The nanobody covers a surface of the energy transducer TonB from Algoriphagus that is made of beta strands, a short stretch of helix and neighbouring loops. The strands mix hydrophobic side chains with several arginines, and the helix presents alanines and a histidine.

Target sequence: MKRVLRTSFTFLLTLGMMIYGVNALAQESTVSATEAHTLEQMPEPPGGMKDWMFSHLAKNLRYPETARDKGIEGTVIVKFIVEKDGSISEAQILRGIGGGCDEEAIRVLQLSPKWKAGVKDGATVRTEMRLPIRFKLG

Starting nanobody: QVQLVESGGGLVQAGDSLRLSCAASGRTSEIFRMGWFRQAPGKERERVASIDSDGDDTDYADSVKGRFTISRDNAKRTLYLQMNTLKPEDTAVYYCAADTYYSPTYWGQGTQVTVSS

Computed backbone of the complex, before any changes:
Amino acid sequence: MKRVLRTSFTFLLTLGMMIYGVNALAQESTVSATEAHTLEQMPEPPGGMKDWMFSHLAKNLRYPETARDKGIEGTVIVKFIVEKDGSISEAQILRGIGGGCDEEAIRVLQLSPKWKAGVKDGATVRTEMRLPIRFKLG
Amino acid sequence: QVQLVESGGGLVQAGDSLRLSCAASGRTSEIFRMGWFRQAPGKERERVASIDSDGDDTDYADSVKGRFTISRDNAKRTLYLQMNTLKPEDTAVYYCAADTYYSPTYWGQGTQVTVSS
Repeated sequence: MKRVLRTSFTFLLTLGMMIYGVNALAQESTVSATEAHTLEQMPEPPGGMKDWMFSHLAKNLRYPETARDKGIEGTVIVKFIVEKDGSISEAQILRGIGGGCDEEAIRVLQLSPKWKAGVKDGATVRTEMRLPIRFKLG
Repeated sequence: QVQLVESGGGLVQAGDSLRLSCAASGRTSEIFRMGWFRQAPGKERERVASIDSDGDDTDYADSVKGRFTISRDNAKRTLYLQMNTLKPEDTAVYYCAADTYYSPTYWGQGTQVTVSS
């Protein structure tokens, strides 16, 4: 009686740990800023950061009507993940300026062609990044 | 990785000027924007001014426009805040901040500015 109960209890615990363990193993880690300097390759947009900031934003950024009408200017800081396939995910505003600019900053970031992913220990990794998106009238 | 050290705070009278400095050291090449923030007692930290790495793009909080000027000296890796026509409402701890393409934002320890009437 006790051996059967302990065996069943151990089996249920082992199965539960396997299920949670598989889910935990499937969840990809994100390289933080503290670890970013250990990357063999840092994430980069097509053409490099300066060309992306100049060309991609100049081509695609739209000044929201509300922000233009109210004279709202400034820099939106967006935090996001560069995925292992180079896609952009989990974009959110760290510092916004309002007037629809915050939403526009996310939209224009998500229009980007795929980036080069970060590389650590010979493998691509998900990497957290921040970008400034400038809104300037004139 | 990046260290920021503020200086230049102090006690002044309303209408006076002060110039704050922030020395940056370490891996400064990844900084895309630097700025000044301030926090008064019992209030949330607020943005005062910021400037991009090239010095071409600046922005200011409405409360300081026309009175404060942010600038940088890339050769010295130093950020400045020229604060003119100071008011008691400007009393706060002033923090230097640096944004990098990688998280987190770097902060200095702060420098106290006290403006008496």

Both chains are numbered sequentially, without an antibody numbering scheme. All structures and binding outcomes here are computed, and none has been measured. Each design is compared with the working design, the best one so far, which is initially the starting nanobody.

## Design 1

Q: How does S103M+T105D, in the binder's CDR3 loop, affect predicted binding?

A: It is weaker. Binder Ser103 hydrogen bonds to target Glu128, Arg130 and the Ala33 backbone, and binder Thr105 also bonds to Arg130. Methionine replaces a hydroxyl with greasy bulk, while aspartate adds a charge. The variant has no reliable placement, and either mutation could be responsible.

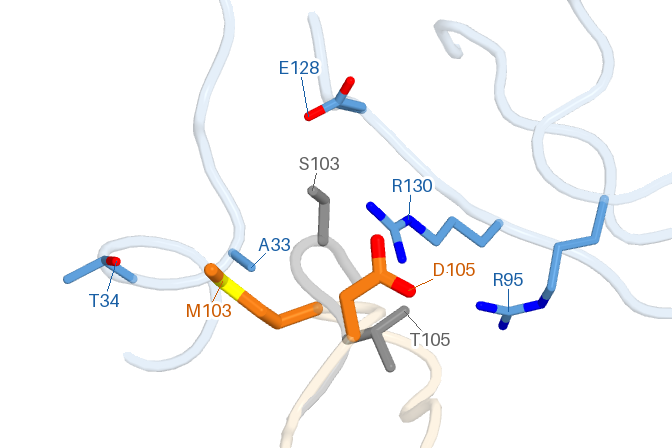
S103M+T105D is overlaid on the earlier pose near target Ala33, Glu128 and Arg130, with old side chains gray, new ones orange and target residues blue. These views use one predicted model apiece and draw its polar contacts as dashes; the text follows the consensus of the predictions, so the two can differ.

## Design 2

Q: What follows from R27E+D59K, in CDR1 and CDR2?

A: A large predicted loss. Binder Arg27 lies against target His37 and hydrogen bonds to it, whereas binder Asp59 has no consistent partner. Both charges are reversed, and no dependable pose emerges. Losing the histidine contact may matter, as may adding a lysine near an arginine-rich surface.

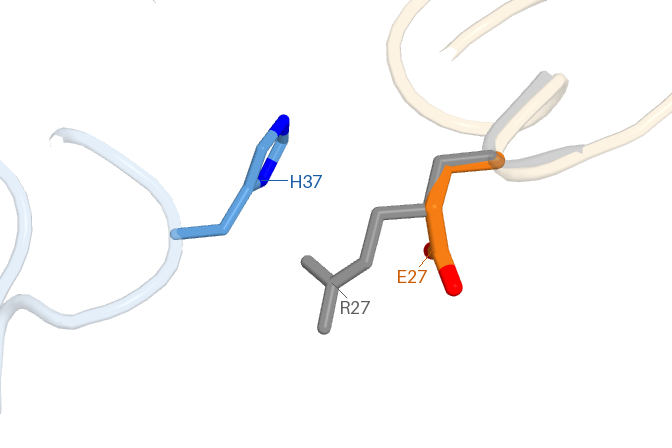
R27E is overlaid on the earlier pose beside target His37.

## Design 3

Q: How does S103G, in CDR3, compare?

A: It ranks higher and becomes the working design. The serine's hydrogen bonds disappear, glycine only grazes target Ala33 and Arg130, and binder Gln1 no longer rests on target His37. The contacts do not explain the gain, though glycine's flexibility may let the loop settle more easily.

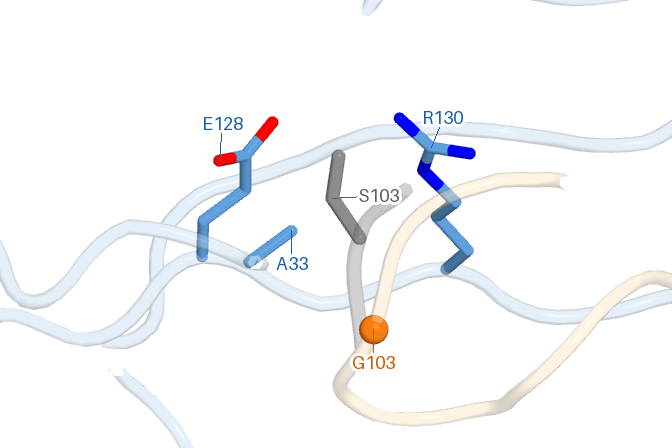
S103G is shown with target Ala33, Glu128 and Arg130.

## Design 4

Q: What is expected of R33P+Y101T, in CDR1 and CDR3?

A: It is expected to hurt badly. Binder Tyr101 contacts target Met49 and Leu131 and pairs its backbone with Arg130. Binder Arg33 leans on target Thr75, close to the like charge of Arg134. Threonine probably cannot cover the ring's hydrophobic patch, and proline may distort CDR1, but the uncertain pose leaves the cause open.

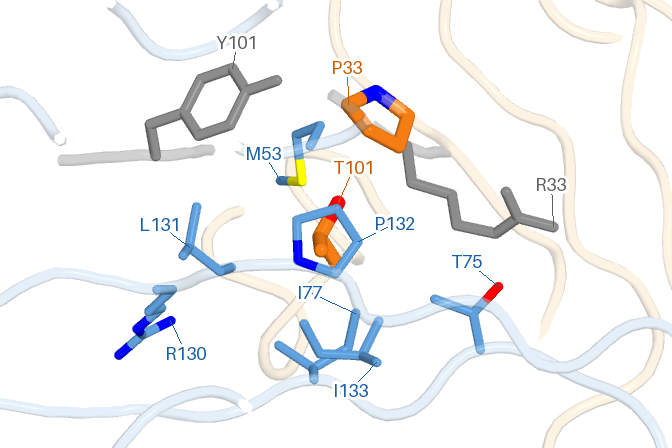
R33P+Y101T is overlaid on the earlier pose near target Thr75, Arg130, Leu131 and Pro132.

## Design 5

Q: Where does D57E, in CDR2, rank?

A: About level, so the working design stays. Binder Asp57 lies against target Arg134 and forms a salt bridge with it. The longer glutamate keeps both interactions and also bridges to target Lys136. The added pairing brings no predicted benefit, perhaps because water competes for these charges.

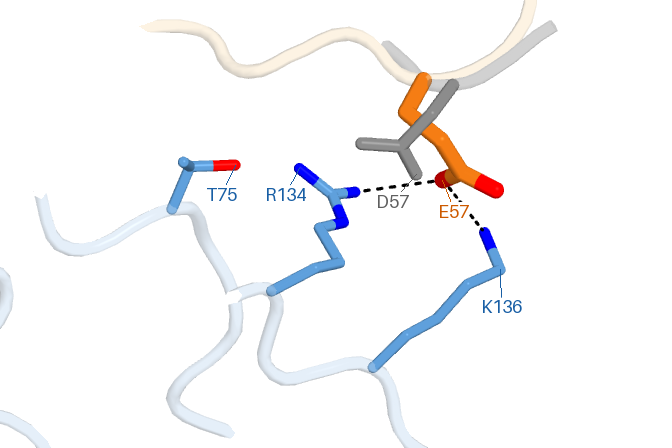
D57E is shown with target Thr75, Arg134 and Lys136.

## Design 6

Q: What does P104I do in CDR3?

A: Predicted binding is much weaker. Binder Pro104 sits against Ala33 of the target helix, and with isoleucine the nanobody finds no convincing position. Both residues are hydrophobic, so the likely loss is proline's compact shape or its restraint on the backbone.

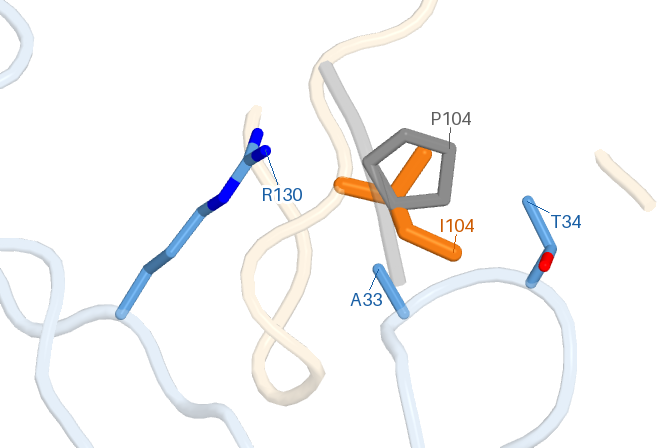
P104I is overlaid on the earlier pose near target Ala33, Thr34 and Arg130.

## Design 7

Q: How does F32M+Y101H, in CDR1 and CDR3, perform?

A: It underperforms heavily in silico. Binder Phe32 nestles against target Ile77, Arg130, Leu131 and Pro132, while binder Tyr101 meets Met49 and Leu131. Methionine lacks a flat ring, and histidine is smaller and more polar than tyrosine. Either could loosen this hydrophobic cluster, though the pose is too uncertain to tell.

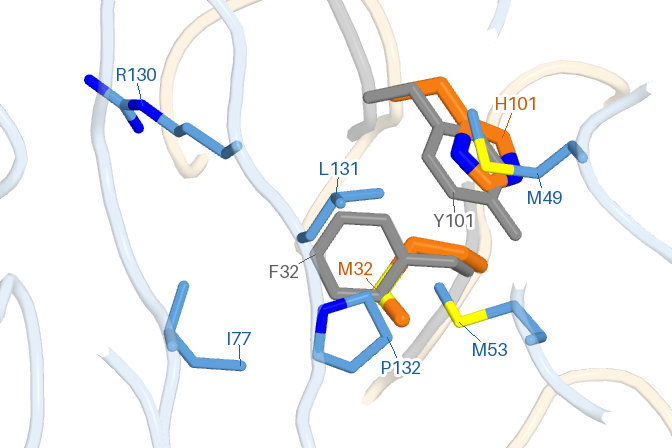
F32M+Y101H is overlaid on the earlier pose near target Met49, Ile77, Leu131 and Pro132.

## Design 8

Q: What happens with F32S+D57R, in CDR1 and CDR2?

A: It ranks far lower, without a trustworthy pose. Serine removes the binder ring that covers target Ile77 and Pro132. Arginine at binder position 57 replaces a salt bridge to target Arg134 with a potential repulsion. Both are plausible causes.

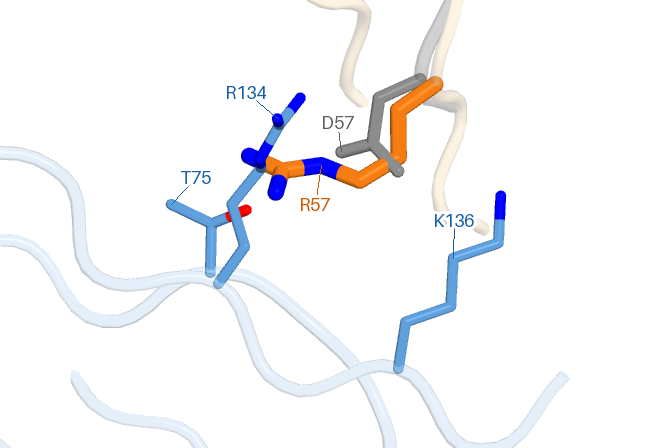
D57R is overlaid on the earlier pose near target Thr75, Arg134 and Lys136.

## Design 9

Q: How does the CDR3 pair P104A+T105S fare?

A: The predicted loss is large, and docking becomes unreliable. Binder Thr105 only brushes target Leu94, Arg95 and Arg130 in the working design, while binder Pro104 rests on Ala33. Given P104I, removing the proline is the likelier cause, but this pair does not isolate it.

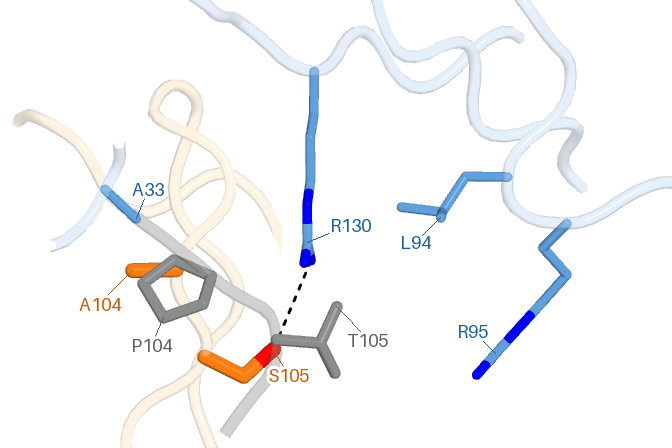
P104A+T105S is shown with target Ala33, Leu94, Arg95 and Arg130.

## Design 10

Q: What is the effect of D57N+G103D, in CDR2 and CDR3?

A: A predicted gain, and both mutations enter the working design. Where glycine made only glancing contact, binder Asp103 rests on target Ala33, hydrogen bonds to His37 and makes a backbone hydrogen bond with Arg130. Binder Asn57 still lies against target Arg134 but loses the salt bridge, which binder Asp59 takes over.

Binder Arg27 also regains a hydrogen bond to His37, and binder Thr105 forms one to target Arg95. The gain may come from this wider polar network, so neither mutation can be credited alone.

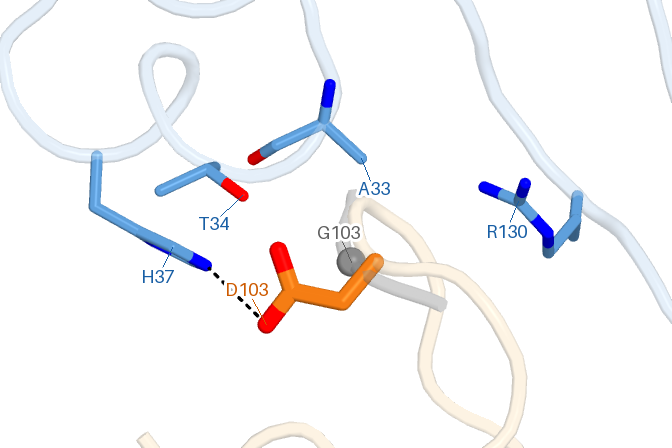
G103D is shown with target Ala33, Thr34, His37 and Arg130.

## Design 11

Q: How does P104S, in CDR3, compare?

A: Predicted binding is far weaker. Serine replaces the binder ring that touches target Ala33, and no clear binding arrangement remains. A small polar residue fails here as the larger isoleucine does, suggesting that proline's particular geometry matters.

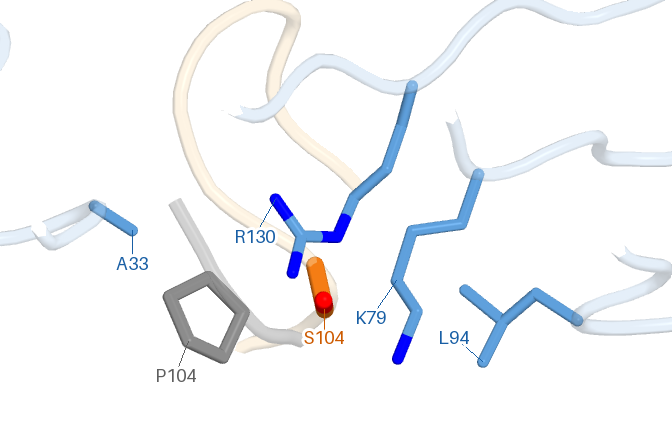
P104S is overlaid on the earlier pose near target Ala33, Leu94 and Arg130.

## Design 12

Q: What comes of R27K+P104Y, in CDR1 and CDR3?

A: It underperforms by a wide margin in silico. The nanobody adopts a different pose, in which binder Tyr104 lies against target His37 instead of Ala33. Binder Lys27 lacks the arginine's hold on His37 and just skims target Gln41 and Glu44. Losing proline again may be enough to explain this, although the lysine could contribute.

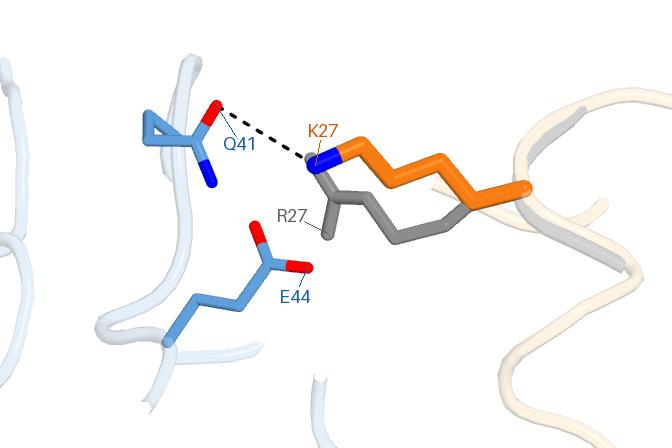
R27K is shown near target Gln41 and Glu44, with the old binder overlaid on the new pose.

## Design 13

Q: What is expected of D59V, in CDR2?

A: It is expected to hurt greatly. Binder Asp59 now forms the salt bridge to target Arg134, which valine cannot do, and the variant has no dependable placement. With position 57 neutral, Asp59 probably supplies the main countercharge for that arginine.

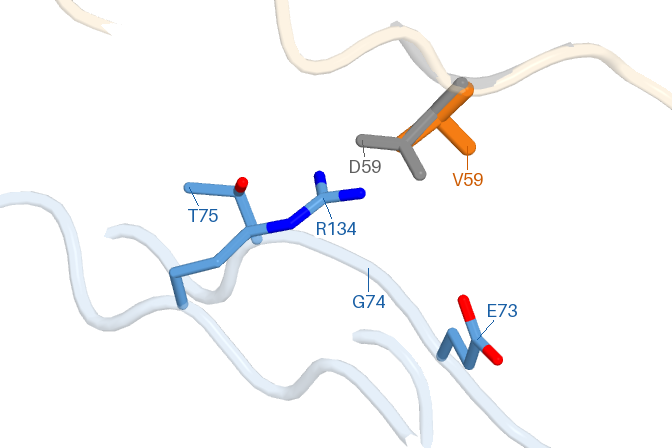
D59V is overlaid on the earlier pose near target Glu73, Thr75 and Arg134.

## Design 14

Q: Where does F32V, in CDR1, rank?

A: Far lower, with the pose left unresolved. Binder Phe32 spans target Ile77, Arg130 and Pro132, and valine is probably too short to do so. This single mutation suggests that hydrophobicity alone is insufficient, in keeping with the earlier methionine and serine variants.

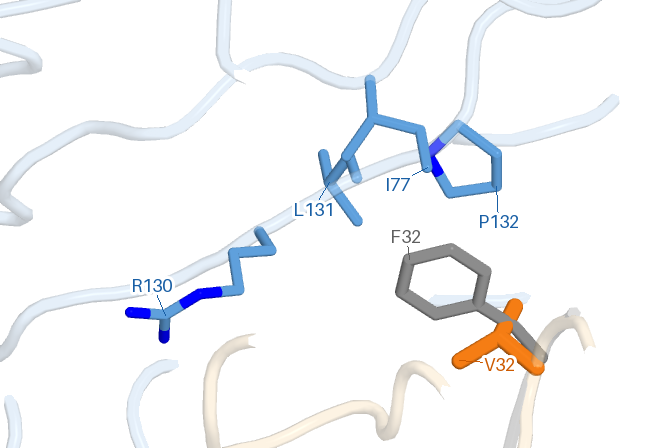
F32V is overlaid on the earlier pose near target Ile77, Arg130 and Pro132.

## Design 15

Q: How does D59T+D99Q, in CDR2 and CDR3, affect predicted binding?

A: It is much weaker, and no credible pose is found. Binder Asp59 pairs with target Arg134, while binder Asp99 pairs with Arg95 and touches Ile77. Threonine and glutamine can hydrogen bond but cannot form salt bridges. Since D59V alone is damaging, the share due to D99Q is unknown.

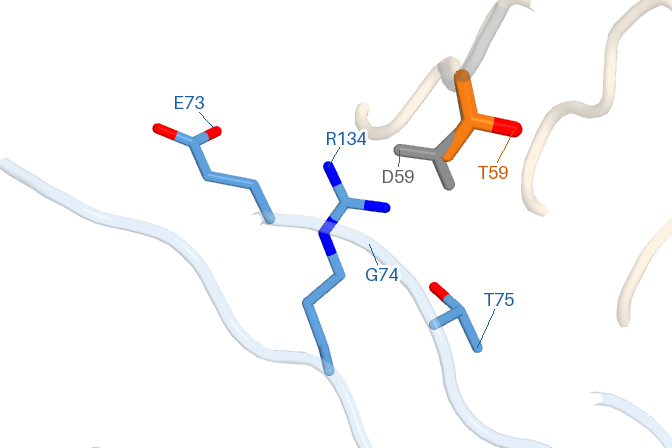
D59T is overlaid on the earlier pose near target Glu73, Thr75 and Arg134.

## What the predictions favor

The best design overall is Design 10, which carries D57N+S103D relative to the start. It ranks far higher than the starting nanobody, and its predicted interface is moderately confident.

Final nanobody: QVQLVESGGGLVQAGDSLRLSCAASGRTSEIFRMGWFRQAPGKERERVASIDSDGDNTDYADSVKGRFTISRDNAKRTLYLQMNTLKPEDTAVYYCAADTYYDPTYWGQGTQVTVSS

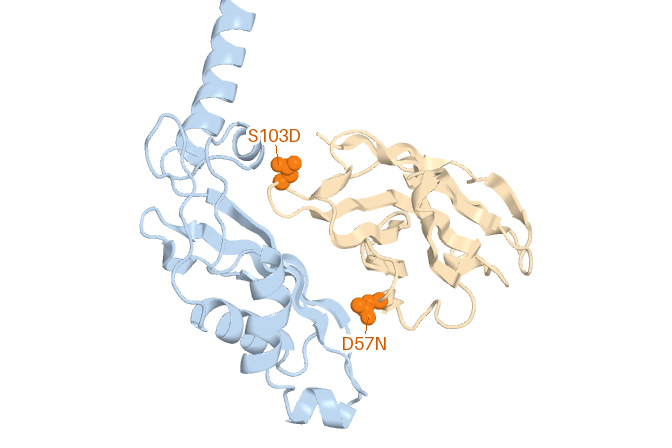
The whole final complex shows the target in pale blue and the binder in pale orange, with side chains that differ from the start as orange spheres.

On the target strands, the predictions favor binder Phe32 over Ile77 and Pro132, and binder Tyr101 against Leu131. The evidence is firmer for Phe32, since Tyr101 changes only in pairs. Binder Tyr102 covers target Met42 and Met129 but is untested.

The target's arginines suit acidic partners: binder Asp59 for Arg134 and, less certainly, binder Asp99 for Arg95. Binder position 57 accepts glutamate, or asparagine in combination with Asp103, and reaching target Lys136 adds no predicted benefit.

At the target helix, the predictions favor binder Pro104 against Ala33, with Arg27 and Asp103 bonding to His37. Position 103 has some latitude, as glycine also outranks serine there.

They argue against replacing Pro104, shrinking the aromatic rings or neutralizing Asp59. Adding positive charge to CDR2 also looks unfavorable, though that evidence comes only from paired mutations.